# A nanobody against the helix and strand surface of an antibiotic biosynthesis monooxygenase

The surface covered by this nanobody is formed by a helix and a neighbouring β-strand of an antibiotic biosynthesis monooxygenase from Planctomycetota. It mixes charged side chains with nonpolar ones and with accessible backbone groups. All structures and binding outcomes described here come from computation, and none has been measured.

Target sequence: MIHVLAQIIVKPGQKEKVLEEFLKIVDQVRAEPGCLEYGAAVEIPSGIPVQPPVRENVIHVIEKWESLEALQQHLQAAPLQTFLQQAGPSIEQIVASVLQPVGPSVY

Starting nanobody sequence: QLQLVESGGGLVQAGGSLRLSCTASGSTFSMGWFRQGPGKEREFVAVINGIDGRTYYVDSVKGRFTISRDNAKNTLYLQMNSLKSEDTAVYYCAARVSDREGAYRYWGKGTRVTVSS

The two are predicted to dock like this:
Amino acid sequence: MIHVLAQIIVKPGQKEKVLEEFLKIVDQVRAEPGCLEYGAAVEIPSGIPVQPPVRENVIHVIEKWESLEALQQHLQAAPLQTFLQQAGPSIEQIVASVLQPVGPSVY
Amino acid sequence: QLQLVESGGGLVQAGGSLRLSCTASGSTFSMGWFRQGPGKEREFVAVINGIDGRTYYVDSVKGRFTISRDNAKNTLYLQMNSLKSEDTAVYYCAARVSDREGAYRYWGKGTRVTVSS
């Protein structure tokens, strides 16, 4: 099992446009082979002392895939390609961490 | 375990209409239609979101297909109008049973739609 933590850094004023395009394809990705979890989140203030200031222009994507092969197939699949084509002009940068879980999982 | 049963497939001439149904054996959160044409990979057709009821469609069916849901009957529908030969496929119903399920894990066995010219 592989985890992915991605950040989509959007251009000023473009967050809702990028979220709209993401939501159009999210259920398609959730039906891809080897997808275990795929969804977007935005930062909220919490009062937790270790939380840095909220970034209004960042969308987080939280993903879990059965394998690196499943992730690689996803990167070439139509749902993601459609999202990048439609939302790309509104995106400043995408960065991602591809992560190996450590220790036993409660899943 | 959730069970999904599709019905309503058949043979239809191009330009015609069919209505597909999918009955779930219990409550669902999100439901959608997917299809697999001859020699093709399974593709997304339409989904209805469980939180706000928003619908999304693949571009090739927009304006021709309508997804809807009857929550009291646990039934998902796909109204397919102006059918084309490229719509020929096995149509699958899929579901997530809660917002905590990160992916579609329940799938029906499919119903065949054949569009003749």

Residues are numbered sequentially along each chain, without an antibody scheme. The target's helix presents Leu23, Lys24, Asp27, Gln28, Arg30 and Ala31, while its strands contribute Cys35 to Ala41 and Ile62. The body of the nanobody lies against the helix, and its third hypervariable loop (CDR3) reaches both helix and strand. Each trial modifies the best design so far, called the template.

## CDR3 and its base

The first trial, E101Y, replaces a binder glutamate that has no stable contact with the target. As a result of the substitution, predicted affinity increases, and the variant becomes the template. Tyr101 pairs its backbone with target Tyr38, rests against Tyr38, Gly39 and Ile62, and hydrogen-bonds to the backbone of Ala40. The ring probably helps by covering the surface that a glycine leaves open.

The rest of the loop also adjusts. Binder Ala103 gains a backbone pairing with target Leu36, and the backbone of binder Arg100 bonds to target Arg30. Meanwhile, binder Asp99 approaches the similarly charged target Glu37, and binder Arg96 loses its salt bridge to target Asp27.

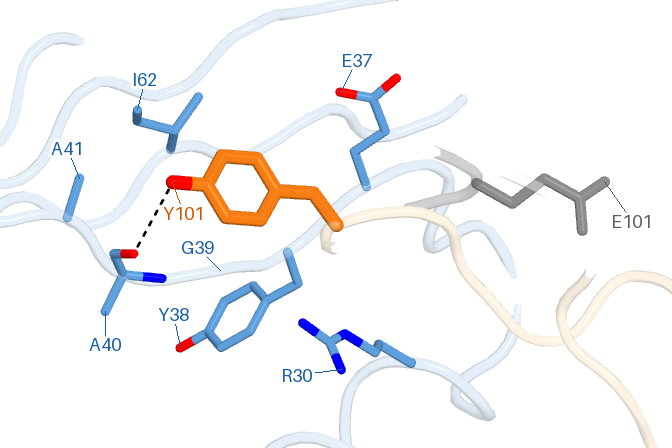
E101Y near target Tyr38, Gly39, Ala40 and Ile62, with the old binder laid onto the new pose (old side chain gray, new side chain orange, target residues blue). Here and below, any dashes link polar atoms that lie close in one sampled model; a bond that most other predictions lack is treated as absent in the text.

R96H alters a binder arginine that lies against target Arg30, although both are positively charged. Binding is predicted to weaken relative to the template. The variant has no reliable pose, so its contacts cannot explain the loss, but any relief of charge repulsion appears insufficient to make up for the missing arginine.

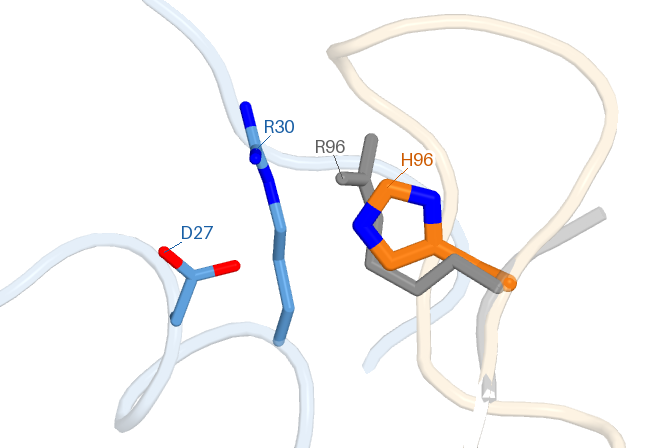
R96H beside target Asp27 and Arg30.

R105W replaces a binder arginine that only grazes target Leu36. Introduced into the template, it is a large setback for modelled binding, and the complex cannot be placed with confidence. The slight original contact does not account for so large an effect, though a bulky indole might disturb the shape of the loop.

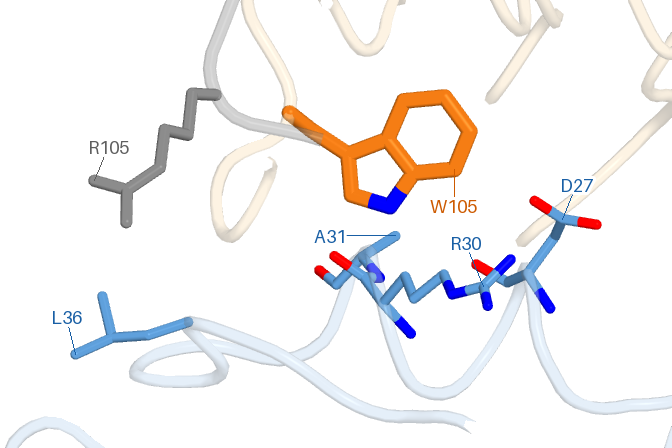
R105W laid onto the template's pose, with target Arg30, Ala31 and Leu36.

## The helix and the adjoining strand

In the body of the nanobody, V47N exchanges a valine that rests against target Asp27. The variant is predicted to bind more avidly than the template, and it is carried forward. Asn47 hydrogen-bonds to Asp27, which suggests that an amide suits this carboxylate better than a hydrocarbon does. Nearby, binder Phe44 shifts its packing from target Gln28 to Asp27, and the backbones of binder Arg42 and Phe44 gain hydrogen bonds to Gln28.

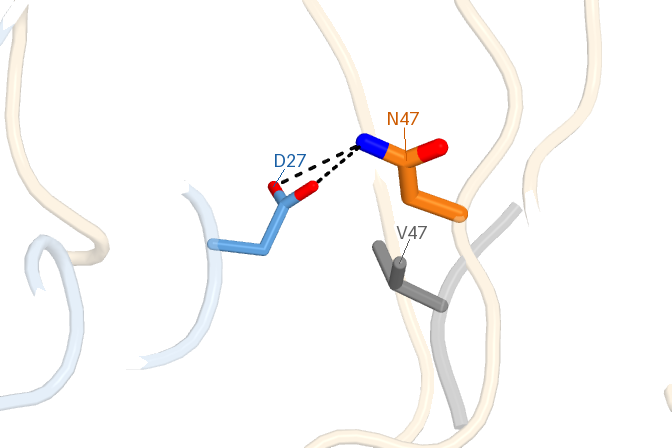
V47N beside target Asp27.

The next trial combines Y101I and A103W. Binder Tyr101 now covers target Tyr38 to Ala40 and Ile62, while binder Ala103 sits against target Arg30, Cys35 and Leu36. In the prediction, the variant engages the target far less strongly than the template does, and no dependable pose emerges. Loss of the tyrosine ring, crowding by tryptophan or both could be responsible.

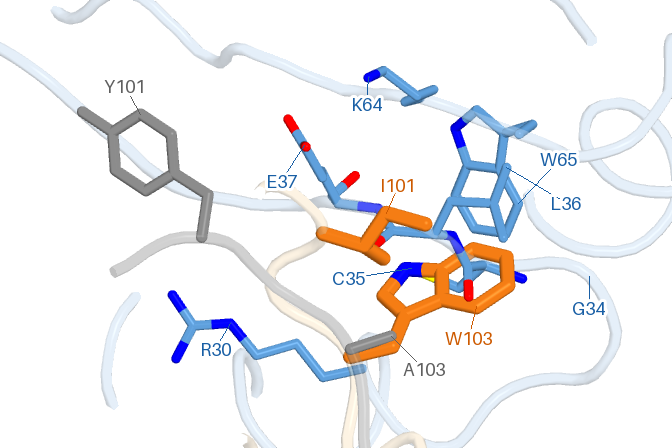
The Y101I and A103W variant laid onto the template's pose, with target Arg30, Cys35, Leu36 and Glu37.

Y104D removes a binder ring that lies across target Asp27 and Arg30. This tyrosine also hydrogen-bonds to Asp27 and forms a backbone pairing with Arg30. With the substitution, computed affinity falls sharply, and the binding geometry becomes uncertain. Aspartate cannot reproduce the ring's packing, and it would probably bring a negative charge close to Asp27.

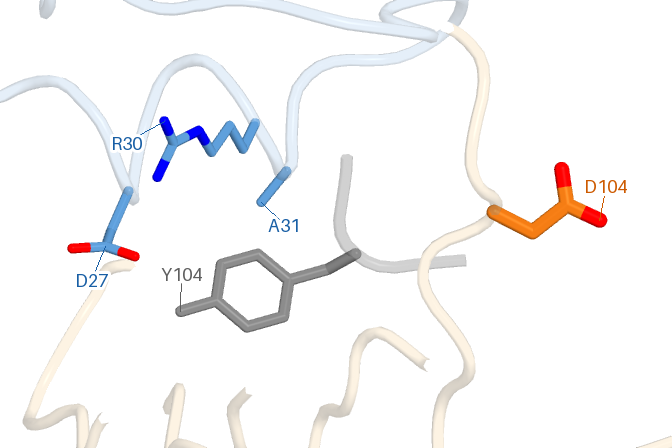
Y104D laid onto the template's pose, with target Asp27, Arg30 and Ala31.

R96N places a short, neutral amide where the binder's arginine meets target Arg30. Predicted binding is greatly weakened relative to the template. Asn96 makes no lasting target contact, and packing is also lost between binder Tyr56 and target Lys24 and between binder Tyr101 and target Ala40. These distant changes suggest that Arg96 helps to seat the nanobody as a whole.

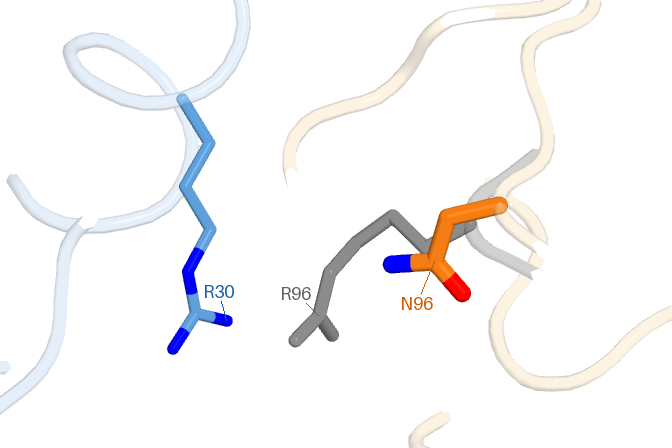
R96N beside target Arg30.

A103Y enlarges the binder alanine that fits against target Arg30, Cys35 and Leu36 and pairs with the Leu36 backbone. The substitution is a major setback for predicted binding, leaving no trustworthy pose. The likely reason is steric, since a space between helix and strand that accepts a methyl group may have no room for a ring.

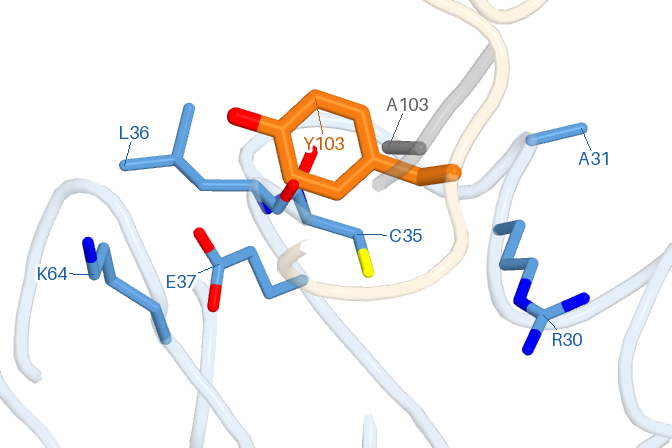
A103Y laid onto the template's pose, with target Arg30, Cys35 and Leu36.

R100K and Y101I are tried together. Binder Arg100 bonds to target Arg30 through its backbone, and binder Tyr101 lies along the target strand around Gly39. The variant is expected to bind far less avidly than the template, and its contacts cannot be assigned. A β-branched isoleucine may be a poor substitute for the flat tyrosine ring, but Y101I is never tested alone, so its share of the loss is unknown.

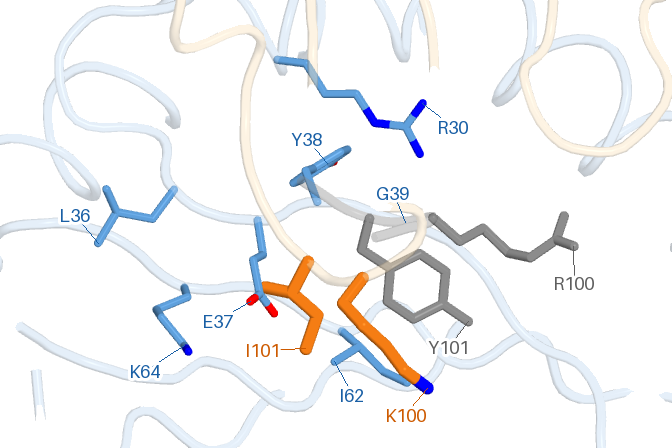
R100K and Y101I laid onto the template's pose, with target Arg30, Tyr38, Gly39 and Ile62.

R96Y offers an aromatic replacement for the binder arginine that leans on target Arg30. As modelled, the variant engages the target much less strongly than the template does and finds no convincing pose. Histidine, asparagine and tyrosine all fall short here, so arginine's length, flexibility or charge may matter in a way that its contacts do not reveal.

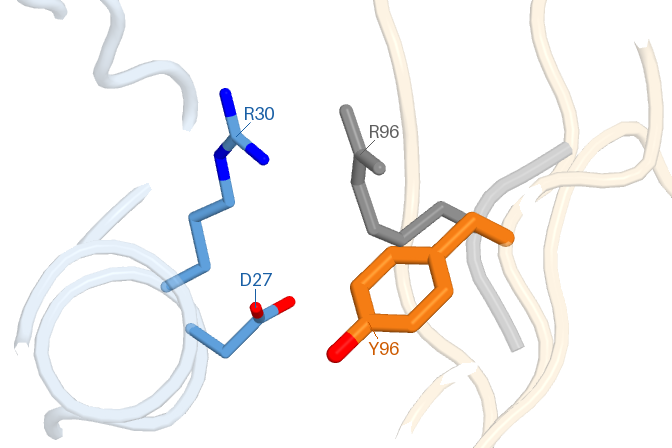
R96Y laid onto the template's pose, with target Asp27 and Arg30.

## The loop along Leu36 and Glu37 of the target

S98G and D99S change adjacent binder residues. Ser98 has no persistent target contact, whereas Asp99 lies near the negative charge of target Glu37. As a result of the pair, predicted affinity rises, and both substitutions enter the template. Gly98 likewise makes no steady contact, Ser99 just brushes Glu37, and binder Tyr101 stops packing against target Ala40 while keeping its hydrogen bond there. Relief of repulsion is a plausible cause, as is the backbone freedom of glycine, and the trial does not separate them.

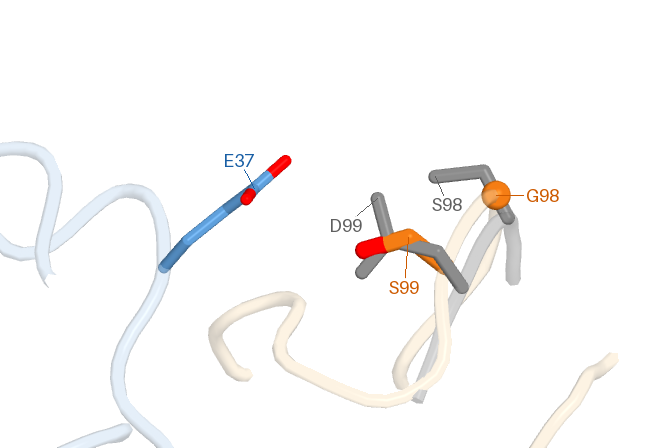
S98G and D99S near target Glu37.

Y101D with A103G changes both binder residues that pair with the target strand, at Tyr38 and Leu36 respectively. Binding is computed to be far weaker than that of the template, and no pose is well defined. Both substitutions remove packing surface, which may leave the backbone hydrogen bonds with too little support.

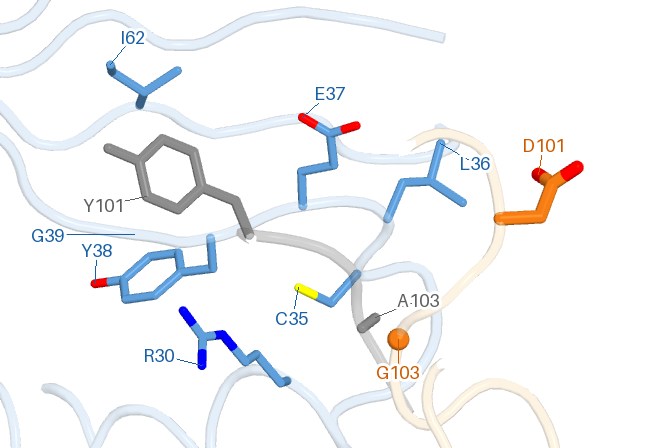
Y101D and A103G laid onto the template's pose, with target Cys35 to Gly39 and Ile62.

## Aromatic residues facing the helix

Y56F removes the hydroxyl from a binder tyrosine that touches target Lys24. This is an essentially neutral change for predicted binding, so the template keeps Tyr56. Phe56 rests against target Leu23 instead, suggesting that either ring can serve at this edge of the interface and that the hydroxyl adds little.

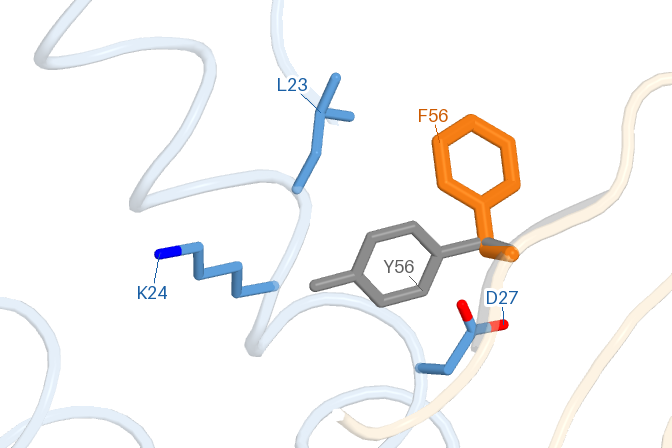
Y56F beside target Leu23, Lys24 and Asp27.

Y104H puts a smaller ring in place of the binder tyrosine that covers and bonds to target Asp27 and Arg30. The variant is expected to bind much less avidly than the template, and it cannot be positioned reliably. Since histidine and aspartate both fare badly, an added negative charge is unlikely to be the whole explanation. The site seems to need the reach of tyrosine's ring and hydroxyl.

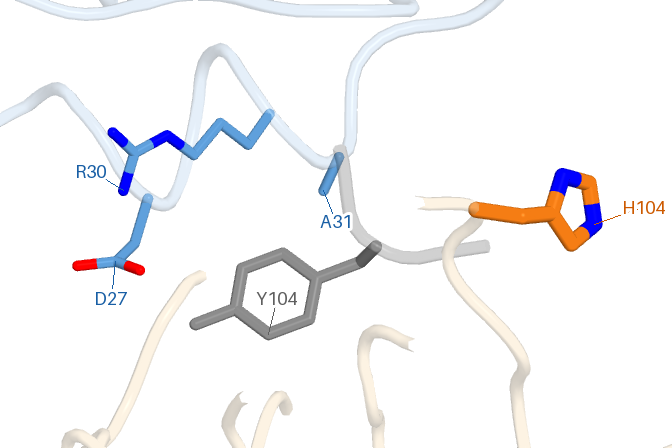
Y104H laid onto the template's pose, with target Asp27, Arg30 and Ala31.

## The tip of CDR3

G102H adds a side chain where the binder's glycine lightly contacts target Arg30, Leu36 and Glu37. The variant is predicted to engage the target less strongly than the template does. His102 does settle against Glu37, so a new contact is not necessarily a gain. Glycine may allow a backbone conformation or a close approach that histidine hinders.

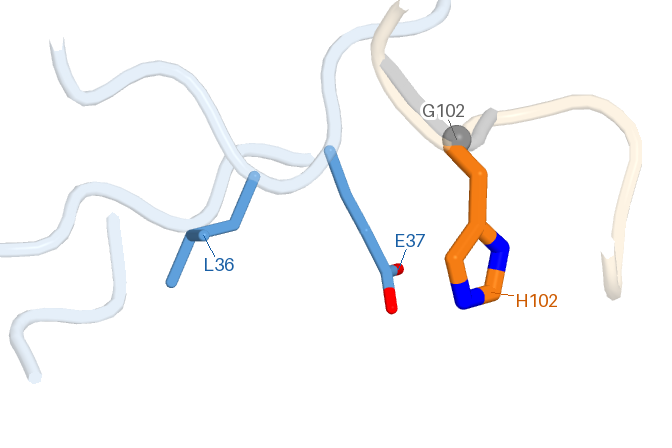
G102H beside target Leu36 and Glu37.

Y101D, now on its own, removes the binder ring from target Tyr38, Gly39 and Ile62. As a result, modelled affinity decreases. Asp101 keeps the backbone pairing with Tyr38, touches Gly39 and forms a salt bridge with target Arg30, but this apparently does not repay the lost ring packing and the bond to target Ala40. The predicted loss is smaller than with Y101D and A103G together on the same template, which implies that the methyl group of binder Ala103 contributes.

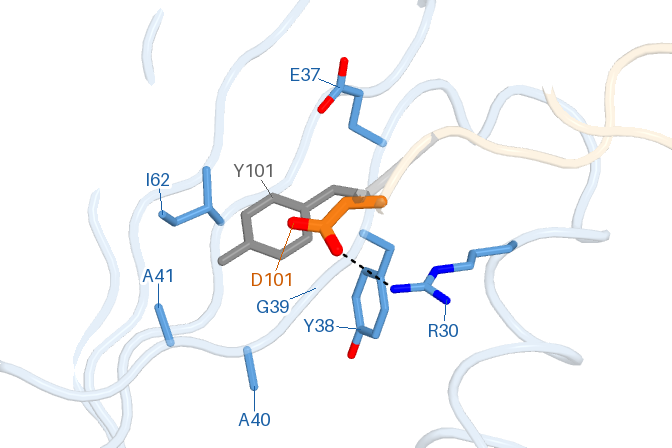
Y101D with target Arg30, Tyr38, Gly39, Ala40 and Ile62.

Y101E restores the starting glutamate in place of the same strand-covering tyrosine. The prediction is for binding to weaken severely relative to the template. Glu101 still pairs with and touches target Tyr38, but it lacks the contacts with Gly39, Ala40 and Ile62. It also forms no salt bridge to target Arg30, which may be why it fares worse than aspartate.

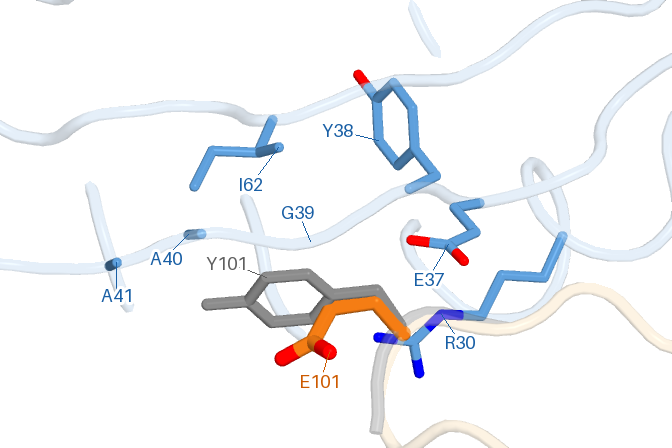
Y101E with target Arg30, Glu37 to Ala41 and Ile62.

S99G removes a binder side chain in only marginal contact with target Glu37. Introduced into the template, it leaves computed binding about the same, and Ser99 is retained. Gly99 has no stable target contact. The serine therefore seems to add little of its own, consistent with the idea that any benefit of D99S comes from removing the charge.

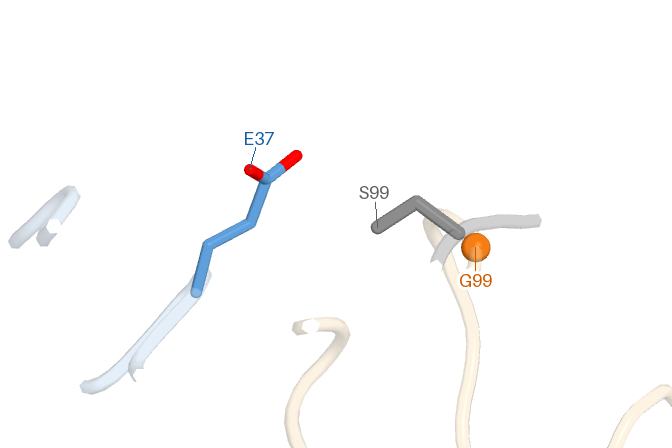
S99G near target Glu37.

Y101A trims to a methyl group the binder side chain that spans target Tyr38, Gly39 and Ile62. The variant is expected to bind less avidly than the template. Ala101 preserves only the backbone pairing with Tyr38. That pairing survives with alanine, aspartate and glutamate alike, so tyrosine's advantage probably lies in its side chain.

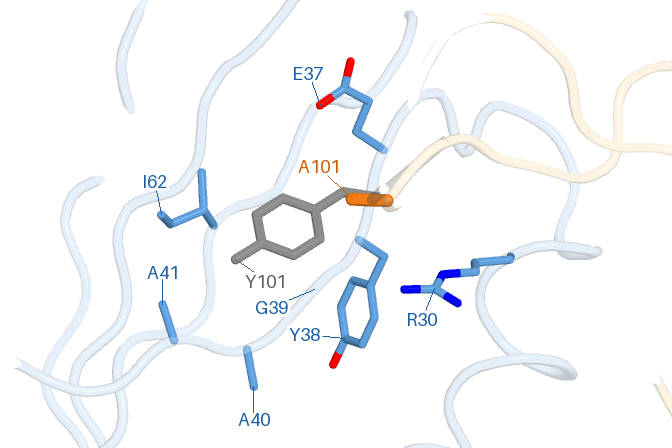
Y101A with target Tyr38, Gly39, Ala40 and Ile62.

## The interface as a whole

The best design carries V47N, S98G, D99S and E101Y. It is predicted to bind far better than the starting nanobody, although confidence in its modelled interface is only moderate.

Final nanobody sequence: QLQLVESGGGLVQAGGSLRLSCTASGSTFSMGWFRQGPGKEREFVANINGIDGRTYYVDSVKGRFTISRDNAKNTLYLQMNSLKSEDTAVYYCAARVGSRYGAYRYWGKGTRVTVSS

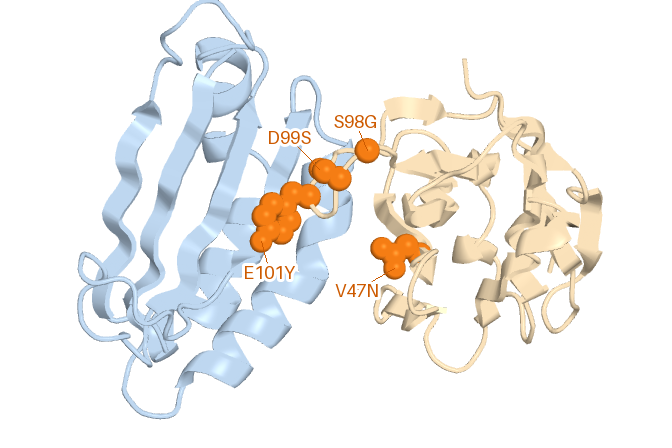
The final complex, with the target in pale blue, the binder in pale orange and the side chains that differ from the start as orange spheres.

Along the target strand, the predictions favor a binder whose backbone pairs with Leu36 and Tyr38, supported by well-fitted side chains. Binder position 101 does best with tyrosine, which covers target Gly39 and Ile62 and reaches the Ala40 backbone. Position 103 does best with alanine, as a ring appears too large and glycine, tested only in combination, too small.

On the helix, the predictions favor hydrogen-bonding partners for target Asp27, namely binder Tyr104 and Asn47. Binder Phe44 adds packing there, Phe34 and Trp107 cover target Ala31, and position 56 accepts either tyrosine or phenylalanine.

Elsewhere in the binder's CDR3, they favor small, neutral residues at 98 and 99, glycine at 102, and keeping Arg96 and Arg105 despite their unpromising contacts. The features to avoid are acidic side chains near target Asp27 and Glu37, smaller replacements for the binder's tyrosines at 101 and 104, and added bulk where the loop lies between helix and strand.